How does a binder grip a surface where charged and greasy side chains sit side by side? This largely helical site on an adenosine deaminase domain-containing protein from Pentapetalae mixes lysine, arginine and glutamate with leucine, methionine and phenylalanine. Covering the nonpolar groups risks stripping water from the charges, which then need polar partners.

Target sequence: MNREELEWCVSVPKVELHAHLNGSVRNSTLFELARVLGDKGVIVFSDVENVIMKDDRTLHEVFKLFDLIHILTTDHSTVTRITKEVIEDFAAENVVYLELRTTPKRNDSIGMSKRSYMDAVMEGLRAVSSVDVDYSPAGLKTNTFNGSMRKKMYVRFLLSIDRRESTEAAMETVKLALEMRDLGVVGIDLSGNPIVGNWSTFLPALKFAKEQGLYITLHCGECL

Starting nanobody: EVQLVESGGGLVEAGGSLRLSCVASGLEVDLYNMAWFRQVPGQEREFVSHISAVEDRTYYADSVKGRFTISRDNAKNAMYLQMNELKPDDTAVYYCAAAKIGYRPSLDPSDYLFWGQGTQVTVSS

This is the structural model for those sequences.
């Protein structure tokens, strides 16, 4: 792509659907987080460096990267930071409508529940200052400023069910999505490694989500 | 058809305890936000306590905080209200109610879809 074509592509208003929060993290942020955790002995830094540096990843390597990012996102402040950065980066590419999908994390050792994970996500969204973000269907929770000339960007969320999760864990994610509909959660996503899990495990949760009016998406990472 | 059936009411002396139960049929208590309301004759129903379907988060009216505990038993499809340190002012008909999952507890009876028939609690001085 020549320079003129690249500049045009960046400038065009865009819709970005189903972007994976963890798949959109800046490489510089990933390295910083990995260095901190490597220094603490939580991870082996060479594993992170090897995975992050690849430009042409296979599907299997993409899932390894997501698993590594999951390990790297070890506290609420990191989730908040990543969410803010991802939204701002899409805004800089002139995305005007963004749907982010994320898998809410439970980690009792650090006091993280699926709800507190999503609270951290929403804190990151509210911290965005480069554009006016609209995330509420009622319009009451906007970043509108008096006399602002900033662009408006719509952000909505899908809560992902990981194929490795139990029926109970999937149902908790659906209940959380319903509780957070007024904060821009619009649906449920079923994603993760396609060779893991049984479809019937998720049927109760997906049926309930559909009955309650949530959108449902299915992401097959293999698509072969 | 949804039914909510309260039990456990009765007469108790001030300072005593009662445990109210709400057994549901036609709905699963873990898929709803559940609440207790109470009503004295001639007055409007008063919010008492709420338990969310998400992470069993609880909320209490100021008049009962520290004395009442709401809980849920999904295996029995039941909700409970443990009432300790009862006062004559706690005398009322207690109602179990269910609402769709929402962001915050609703204090407004009109937000609740299903109601029980009530159980009388009487606290003597």
């Amino acid at each position: 792509m020549n320079r003129e074509e690249l500049e045009w592509c960046v400038s065009v208003p865009k819709v970005e659907l189903h972007a994976h929060l963890n798949g959109s993290v800046r490489n510089s942020t990933l390295f910083e987080l990995a260095r901190v955790l490597g220094d603490k002995g939580v991870i082996v830094f060479s594993d992170v460096e090897n995975v992050i540096m690849k430009d042409d990843r296979t599907l299997h390597e993409v899932f390894k990267l997501f698993d590594l990012i999951h390990i790297l996102t070890t506290d609420h402040s990191t989730v908040t930071r990543i969410t803010k950065e991802v939204i701002e980066d899409f805004a800089a590419e002139n995305v005007v409508y963004l749907e982010l999908r994320t898998t809410p994390k439970r980690n009792d050792s650090i006091g993280m529940s699926k709800r507190s994970y999503m609270d951290a996500v929403m804190e990151g969204l509210r911290a965005v200052s480069s554009v006016d973000v609209d995330y509420s269907p009622a319009g009451l929770k906007t970043n509108t400023f008096n006399g602002s000339m900033r662009k408006k960007m719509y952000v909505r969320f899908l809560l992902s069910i990981d194929r490795r999760e139990s029926t109970e864990a999937a149902m908790e994610t659906v209940k959380l999505a319903l509780e957070m509909r007024d904060l821009g959660v619009v649906g449920i996503d079923l994603s993760g490694n396609p060779i893991v899990g049984n479809w019937s495990t998720f049927l109760p949760a997906l049926k309930f989500a559909k009955e309650q009016g949530l959108y449902i998406t299915l992401h097959c990472g293999e698509c072969l | 058809e949804v039914q909510l059936v309260e039990s456990g009411g009765g007469l108790v002396e001030a300072g005593g305890s009662l445990r109210l139960s709400c057994v549901a049929s036609g709905l699963e208590v873990d898929l709803y936000n559940m609440a207790w309301f109470r009503q004295v004759p001639g007055q409007e129903r008063e919010f008492v306590s709420h338990i969310s379907a998400v992470e069993d988060r609880t909320y209490y009216a100021d008049s009962v905080k520290g004395r009442f505990t709401i809980s849920r038993d999904n295996a029995k499809n039941a909700m409970y209200l443990q009432m300790n340190e009862l006062k004559p002012d706690d005398t009322a008909v207690y109602y179990c109610a269910a609402a769709k999952i929402g962001y915050r507890p609703s204090l407004d009876p009109s937000d609740y879809l299903f109601w029980g028939q009530g159980t009388q609690v009487t606290v003597s001085s």

The structures, like the direction of every binding change, were computed predictions that no measurement confirmed. Numbering runs sequentially along each chain, without an antibody scheme.

Initially, the binder's CDR1 loop met target Met171, Lys175 and Phe208, CDR2 reached from Arg115 to Glu179, and CDR3 lay between Lys175 and Leu183. Each trial mutated the parent, meaning the best binder so far.

## Trial 1: Positions 101 to 103

Methionine in place of Ile101, asparagine in place of Gly102 and leucine in place of Tyr103 sharply decreased predicted affinity. Ile101 had rested against target Lys175, Leu178 and Glu179, and Tyr103 against Leu183. The variant could not be placed reliably, suggesting that keeping those two positions nonpolar was not enough.

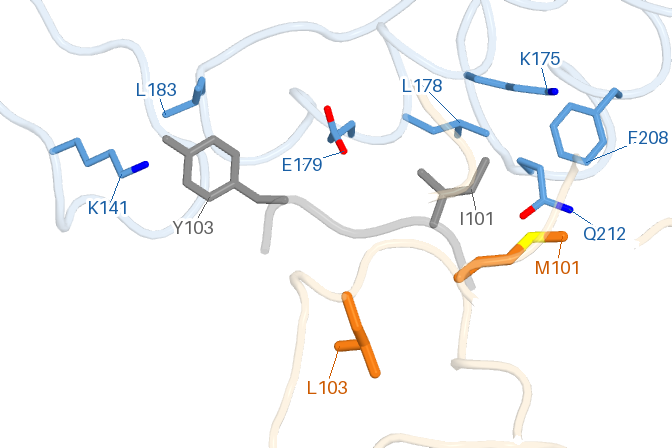
Methionine in place of Ile101 and leucine in place of Tyr103, overlaid on the parent's pose, with old side chains gray, new ones orange and target residues, including Lys175 and Leu183, blue. Dashes in these pictures mark polar contacts in a single prediction; the description keeps to bonds found in a majority of the models.

## Trial 2: CDR1 and position 102

Threonine in place of Asp30, isoleucine in place of Leu31 and leucine in place of Gly102 were predicted to be strongly deleterious. Asp30 had formed a salt bridge with target Lys175, while Leu31 touched Met171 and Phe208. Threonine cannot supply that charge, though without a dependable model the cause stayed uncertain.

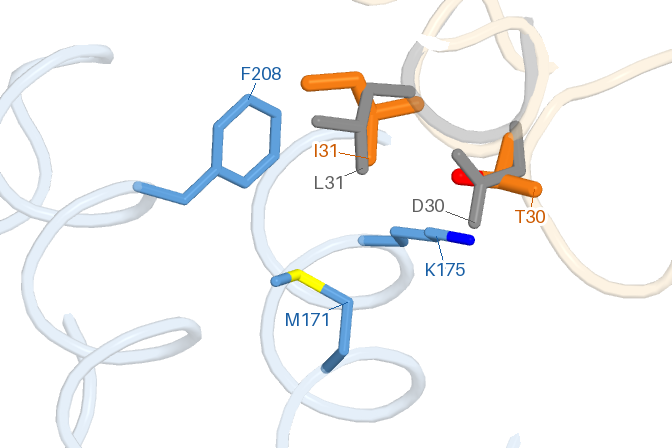
Threonine in place of Asp30 and isoleucine in place of Leu31, overlaid near target Met171, Lys175 and Phe208.

## Trial 3: CDR2 and position 103

Predicted affinity decreased steeply with isoleucine in place of Val54, arginine in place of Glu55 and histidine in place of Tyr103. Glu55 had hydrogen-bonded to target Ser113 and the backbone of Arg115. No convincing complex emerged, perhaps partly because a positive side chain would repel Arg115.

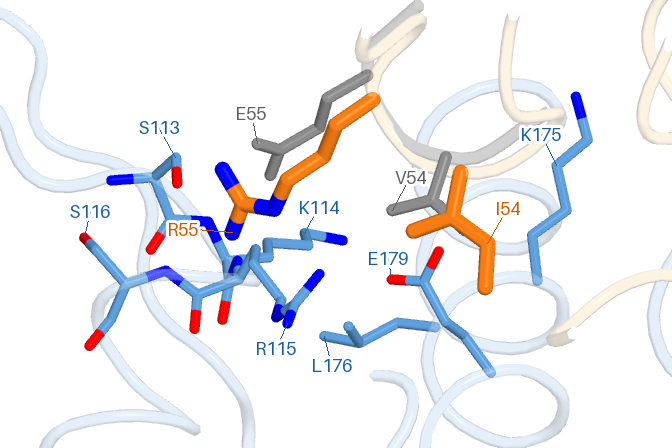
Isoleucine in place of Val54 and arginine in place of Glu55, overlaid near target Ser113, Arg115 and Leu176.

## Trial 4: Positions 101 to 103 again

Leucine in place of Ile101, aspartate in place of Gly102 and serine in place of Tyr103 increased predicted affinity, and all were carried forward. Leu101 kept isoleucine's partners, while Asp102 and Ser103 only grazed the target. Although tyrosine's contact with target Leu183 disappeared, binder Val54 and Arg57 now leaned on target Arg115, and Glu55 gained a hydrogen bond to the Lys114 backbone. The benefit may therefore have come through CDR2.

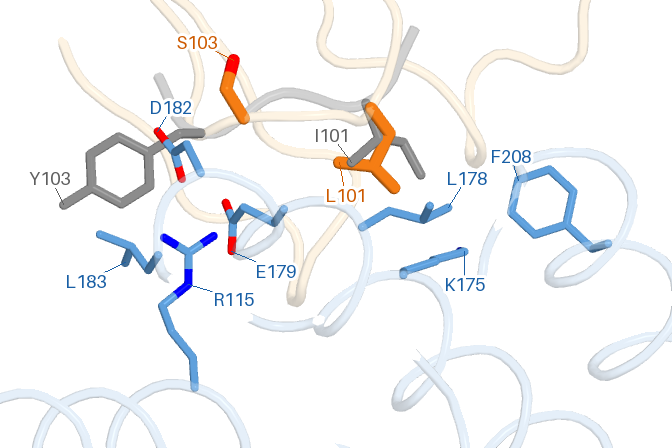
Leucine in place of Ile101 and serine in place of Tyr103, beside target Leu178, Glu179 and Leu183.

## Trial 5: Both arginines

Glycine in place of Arg57, glutamate in place of Asp102, threonine in place of Arg104 and lysine in place of Pro105 greatly decreased predicted affinity. Both arginines had lain against target Arg115, and Arg104 had formed salt bridges with Asp119 and Glu179. Removing these interactions may explain why the binder's placement became uncertain.

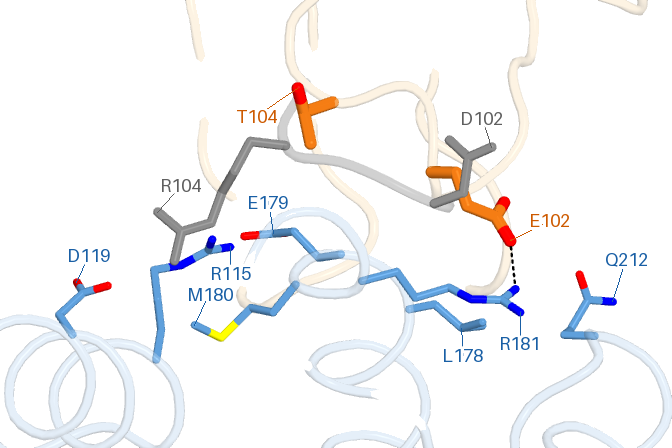
Threonine in place of Arg104 and glutamate in place of Asp102, with target Arg115, Asp119 and Glu179.

## Trial 6: One mutation per loop

Histidine in place of Leu31, alanine in place of Ser52 and methionine in place of Leu101 were predicted to be highly deleterious. The mutations removed a hydroxyl bonded to target Glu179 and replaced leucines touching target Phe208 and Leu178. No trustworthy structure showed which change mattered.

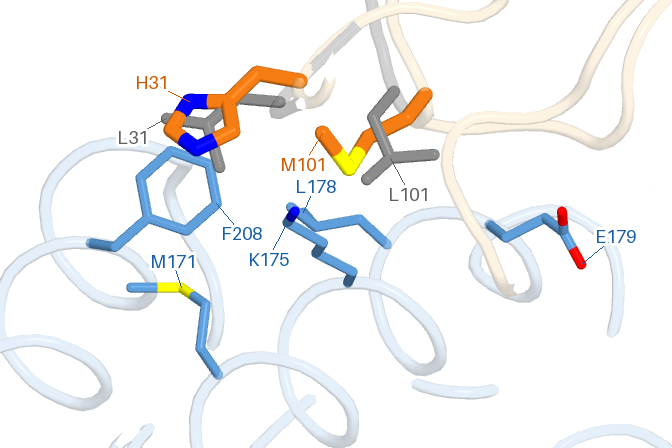
Histidine in place of Leu31 and methionine in place of Leu101, with target Leu178 and Phe208.

## Trial 7: Positions 31, 52 and 57

A large decrease in predicted affinity followed tyrosine in place of Leu31, glutamate in place of Ser52 and glutamine in place of Arg57. Ser52 had hydrogen-bonded to target Glu179, so glutamate there might bring two negative charges together. Tyrosine might also crowd target Phe208, but the model was too uncertain to tell.

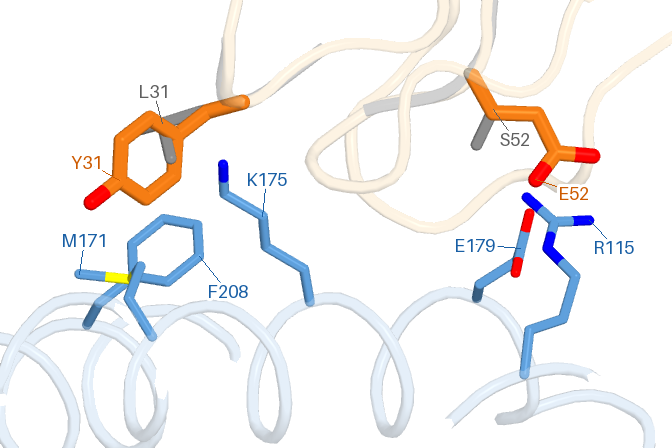
Tyrosine in place of Leu31 and glutamate in place of Ser52, overlaid near target Glu179 and Phe208.

## Trial 8: Around target Glu179

Glycine in place of both Ser52 and Ser103, lysine in place of Leu101 and asparagine in place of Asp102 markedly decreased predicted affinity. No clear binding arrangement remained. Lysine put a charge where leucine had covered target Leu178, and the glycines may have loosened their loops.

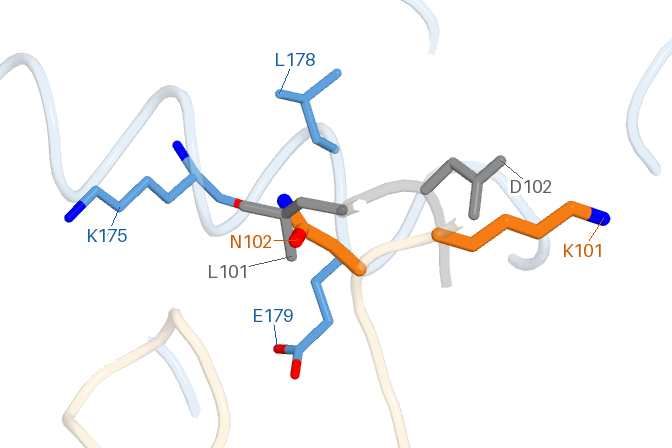
Lysine in place of Leu101 and asparagine in place of Asp102, overlaid near target Lys175, Leu178 and Glu179.

## Trial 9: Three aromatic side chains

Tyrosine in place of both Val54 and Ser103, threonine in place of Glu55 and tryptophan in place of Arg104 were predicted to be severely deleterious. The complex could not be modelled with confidence. Tryptophan cannot reproduce Arg104's salt bridges, and threonine was probably too short for Glu55's hydrogen bonds to target Ser113, Lys114 and Arg115.

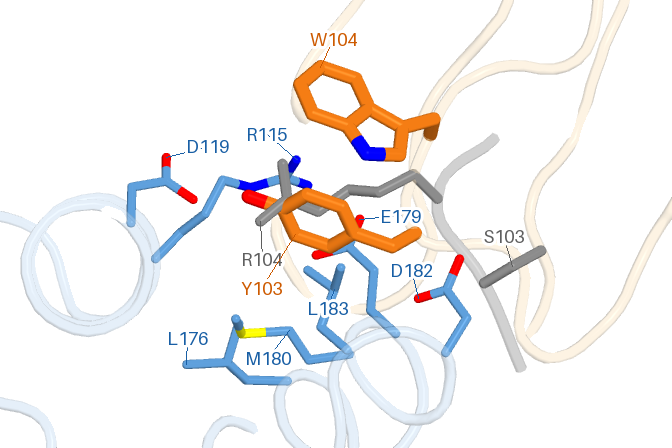
Tyrosine in place of Ser103 and tryptophan in place of Arg104, overlaid near target Asp119, Glu179 and Leu183.

## Trial 10: Position 52 and CDR3

With alanine in place of Ser52, lysine in place of Ala99, isoleucine in place of Leu101 and tyrosine in place of Ser103, predicted affinity increased. This became the parent.

The restored Tyr103 lay against target Arg115 and Leu183, and its backbone hydrogen-bonded to that of Glu179. Ile101 kept leucine's partners, and Lys99 made no lasting contact. Tyrosine's gains plausibly outweighed the losses, which included Ser52's hydrogen bond and Arg104's salt bridge to target Asp119, but no mutation was tested alone. Arg104 also no longer sat close to the like charge of target Arg115.

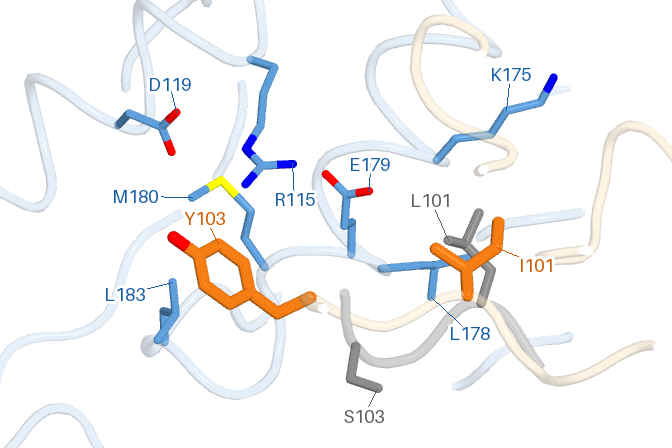
Isoleucine in place of Leu101 and tyrosine in place of Ser103, beside target Arg115, Glu179 and Leu183.

## Trial 11: Positions 54, 101 and 102

Aspartate in place of Val54, tryptophan in place of Ile101 and arginine in place of Asp102 sharply decreased predicted affinity. Val54 and Ile101 had both pressed against target Lys175 and Glu179. An acid beside Glu179 and a bulky ring may each have fitted poorly, though no reliable pose was available to check.

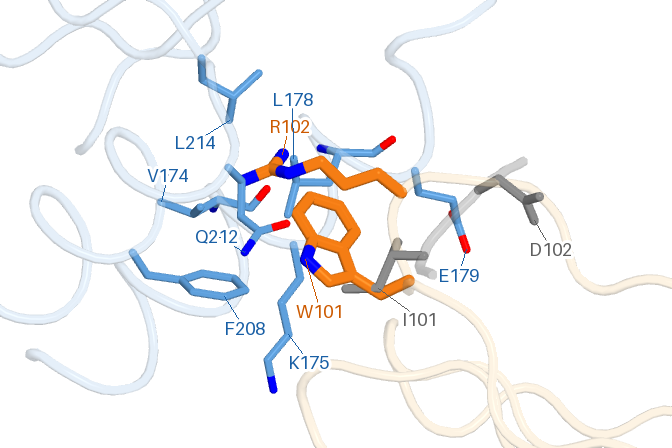
Tryptophan in place of Ile101 and arginine in place of Asp102, overlaid near target Lys175, Leu178 and Glu179.

## Trial 12: Positions 30, 33 and 102

Tryptophan in place of Asp30, aspartate in place of Asn33 and serine in place of Asp102 were predicted to be beneficial, and all were kept. Trp30 gave up the salt bridge to target Lys175 but retained the backbone hydrogen bond, and settled against Met171 and Lys175. Binder Leu31 gained contact with Met171, and the backbone of binder Ala53 bonded to Lys175.

Asp33 had no steady partner, and Ser102 only brushed target Glu179. Exposed salt bridges often contribute little, so broader nonpolar contact may have been the better bargain, although the three mutations share the credit.

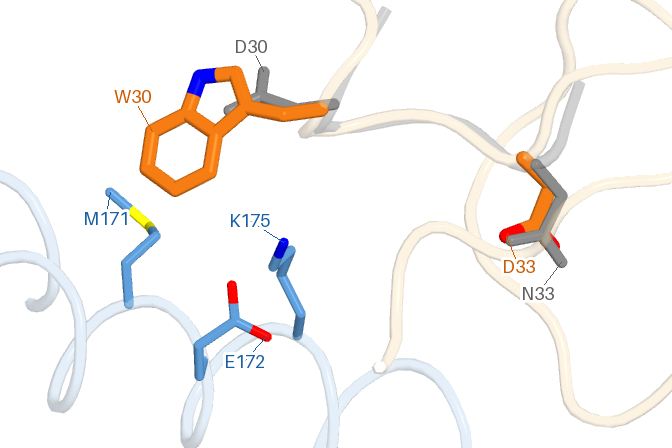
Tryptophan in place of Asp30 and aspartate in place of Asn33, with target Met171, Glu172 and Lys175.

## Trial 13: Larger residues in CDR2

Predicted affinity decreased greatly with leucine in place of Ala53, phenylalanine in place of Val54 and tryptophan in place of Arg57. In the parent, Val54 touched target Leu176 and Arg57 formed a salt bridge with Glu179. Losing that charge and crowding the helix could explain the absence of a credible complex.

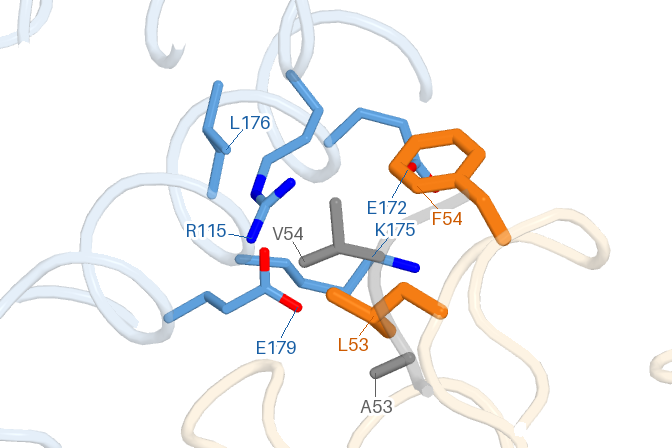
Leucine in place of Ala53 and phenylalanine in place of Val54, overlaid near target Lys175, Leu176 and Glu179.

## Trial 14: Position 30 and CDR3

Asparagine in place of Trp30, proline in place of Tyr103, arginine in place of Leu107 and aspartate in place of Ser110 were predicted to be strongly deleterious. Asn30 kept the backbone bond to target Lys175 but lost tryptophan's packing. Pro103 touched target Glu179 and Asp182, giving up Leu183 and the backbone bond to Glu179.

Binder Arg57 lost its packing on target Arg115, while binder positions 107 and 110 still made no steady contact. A new salt bridge from Arg104 to target Asp182 apparently could not compensate.

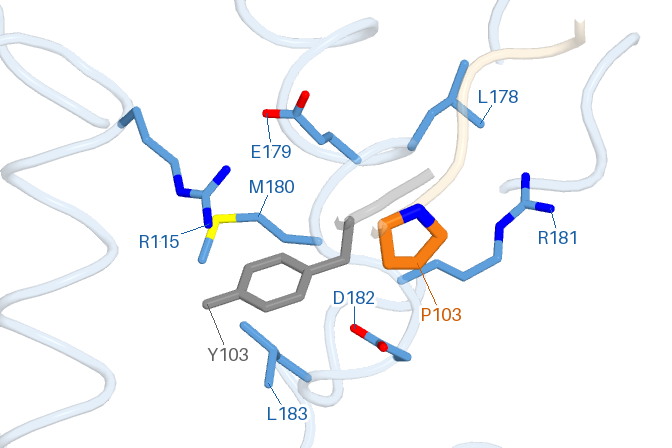
Proline in place of Tyr103, beside target Glu179, Asp182 and Leu183.

## Trial 15: All three loops

Threonine in place of Leu31, isoleucine in place of Val54, methionine in place of Arg57 and leucine in place of Lys100 steeply decreased predicted affinity. The variant had no well-defined pose. Threonine probably covered target Met171, Lys175 and Phe208 less well than leucine, and methionine cannot form Arg57's salt bridge.

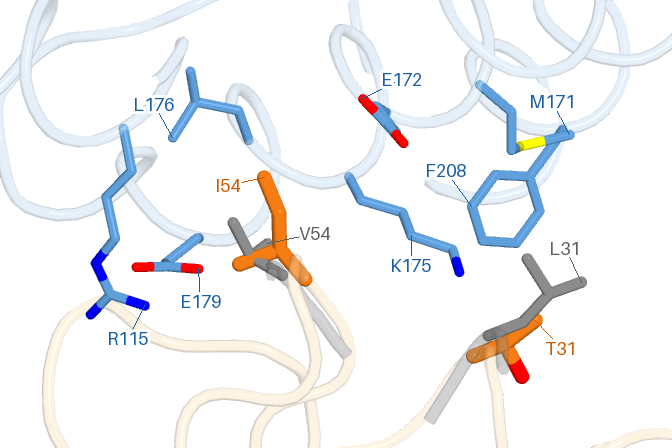
Threonine in place of Leu31 and isoleucine in place of Val54, overlaid near target Met171, Leu176 and Phe208.

## Trial 16: Charges at 54 and 101

Arginine in place of Val54, aspartate in place of Ile101 and threonine in place of Ser102 were predicted to be highly deleterious. Charges replaced the nonpolar groups that had met target Leu176 and Leu178. Burying them would likely be costly, though the model was too doubtful to show new contacts.

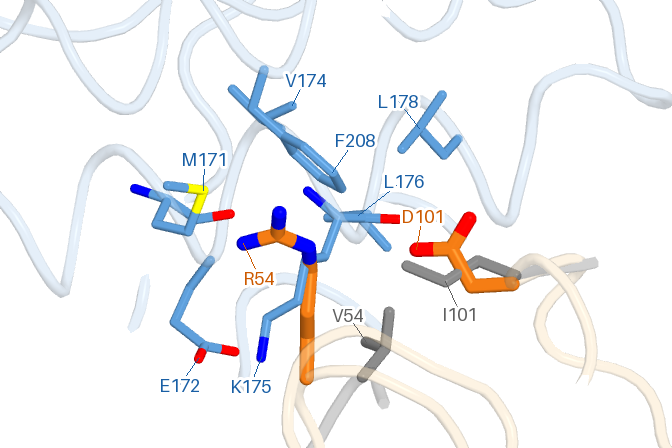
Arginine in place of Val54 and aspartate in place of Ile101, overlaid near target Lys175, Leu176 and Leu178.

## What the predictions favor

The best design came from trial 12, with a large increase in predicted affinity over the start. It carried Trp30, Asp33, Ala52, Lys99 and Ser102, with the original Ile101 and Tyr103 restored.

Final nanobody: EVQLVESGGGLVEAGGSLRLSCVASGLEVWLYDMAWFRQVPGQEREFVSHIAAVEDRTYYADSVKGRFTISRDNAKNAMYLQMNELKPDDTAVYYCAAKKISYRPSLDPSDYLFWGQGTQVTVSS

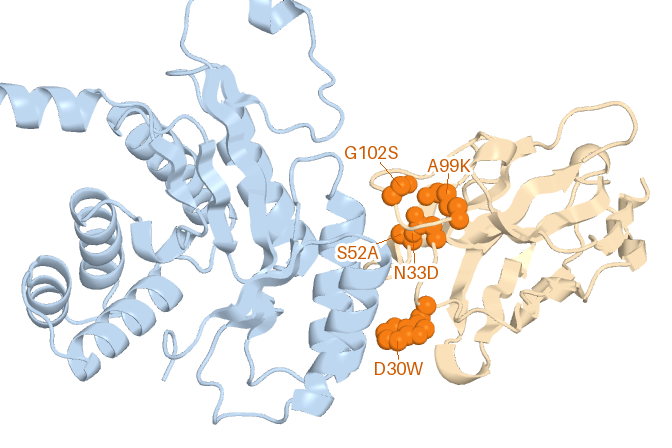
The final complex, with the target pale blue, the binder pale orange and side chains differing from the start as orange spheres.

The predictions favor surrounding target Lys175 with nonpolar side chains while offering it backbone hydrogen bonds from binder positions 30 and 53. That means tryptophan at 30, leucine at 31, valine at 54, and isoleucine or leucine at 101. Tyrosine at 103 extends the contact to target Leu183, although serine was tolerated in one combination. The favored polar anchors are binder Glu55, against target Ser113 to Arg115, and Arg57, paired with target Glu179.

The predictions argue against charged or aromatic residues at 54 and 101, polar replacements for Leu31, and removing either anchor. Because every trial combined mutations, these preferences remain inferences: Ala52 and Tyr103 each appeared in both beneficial and deleterious sets.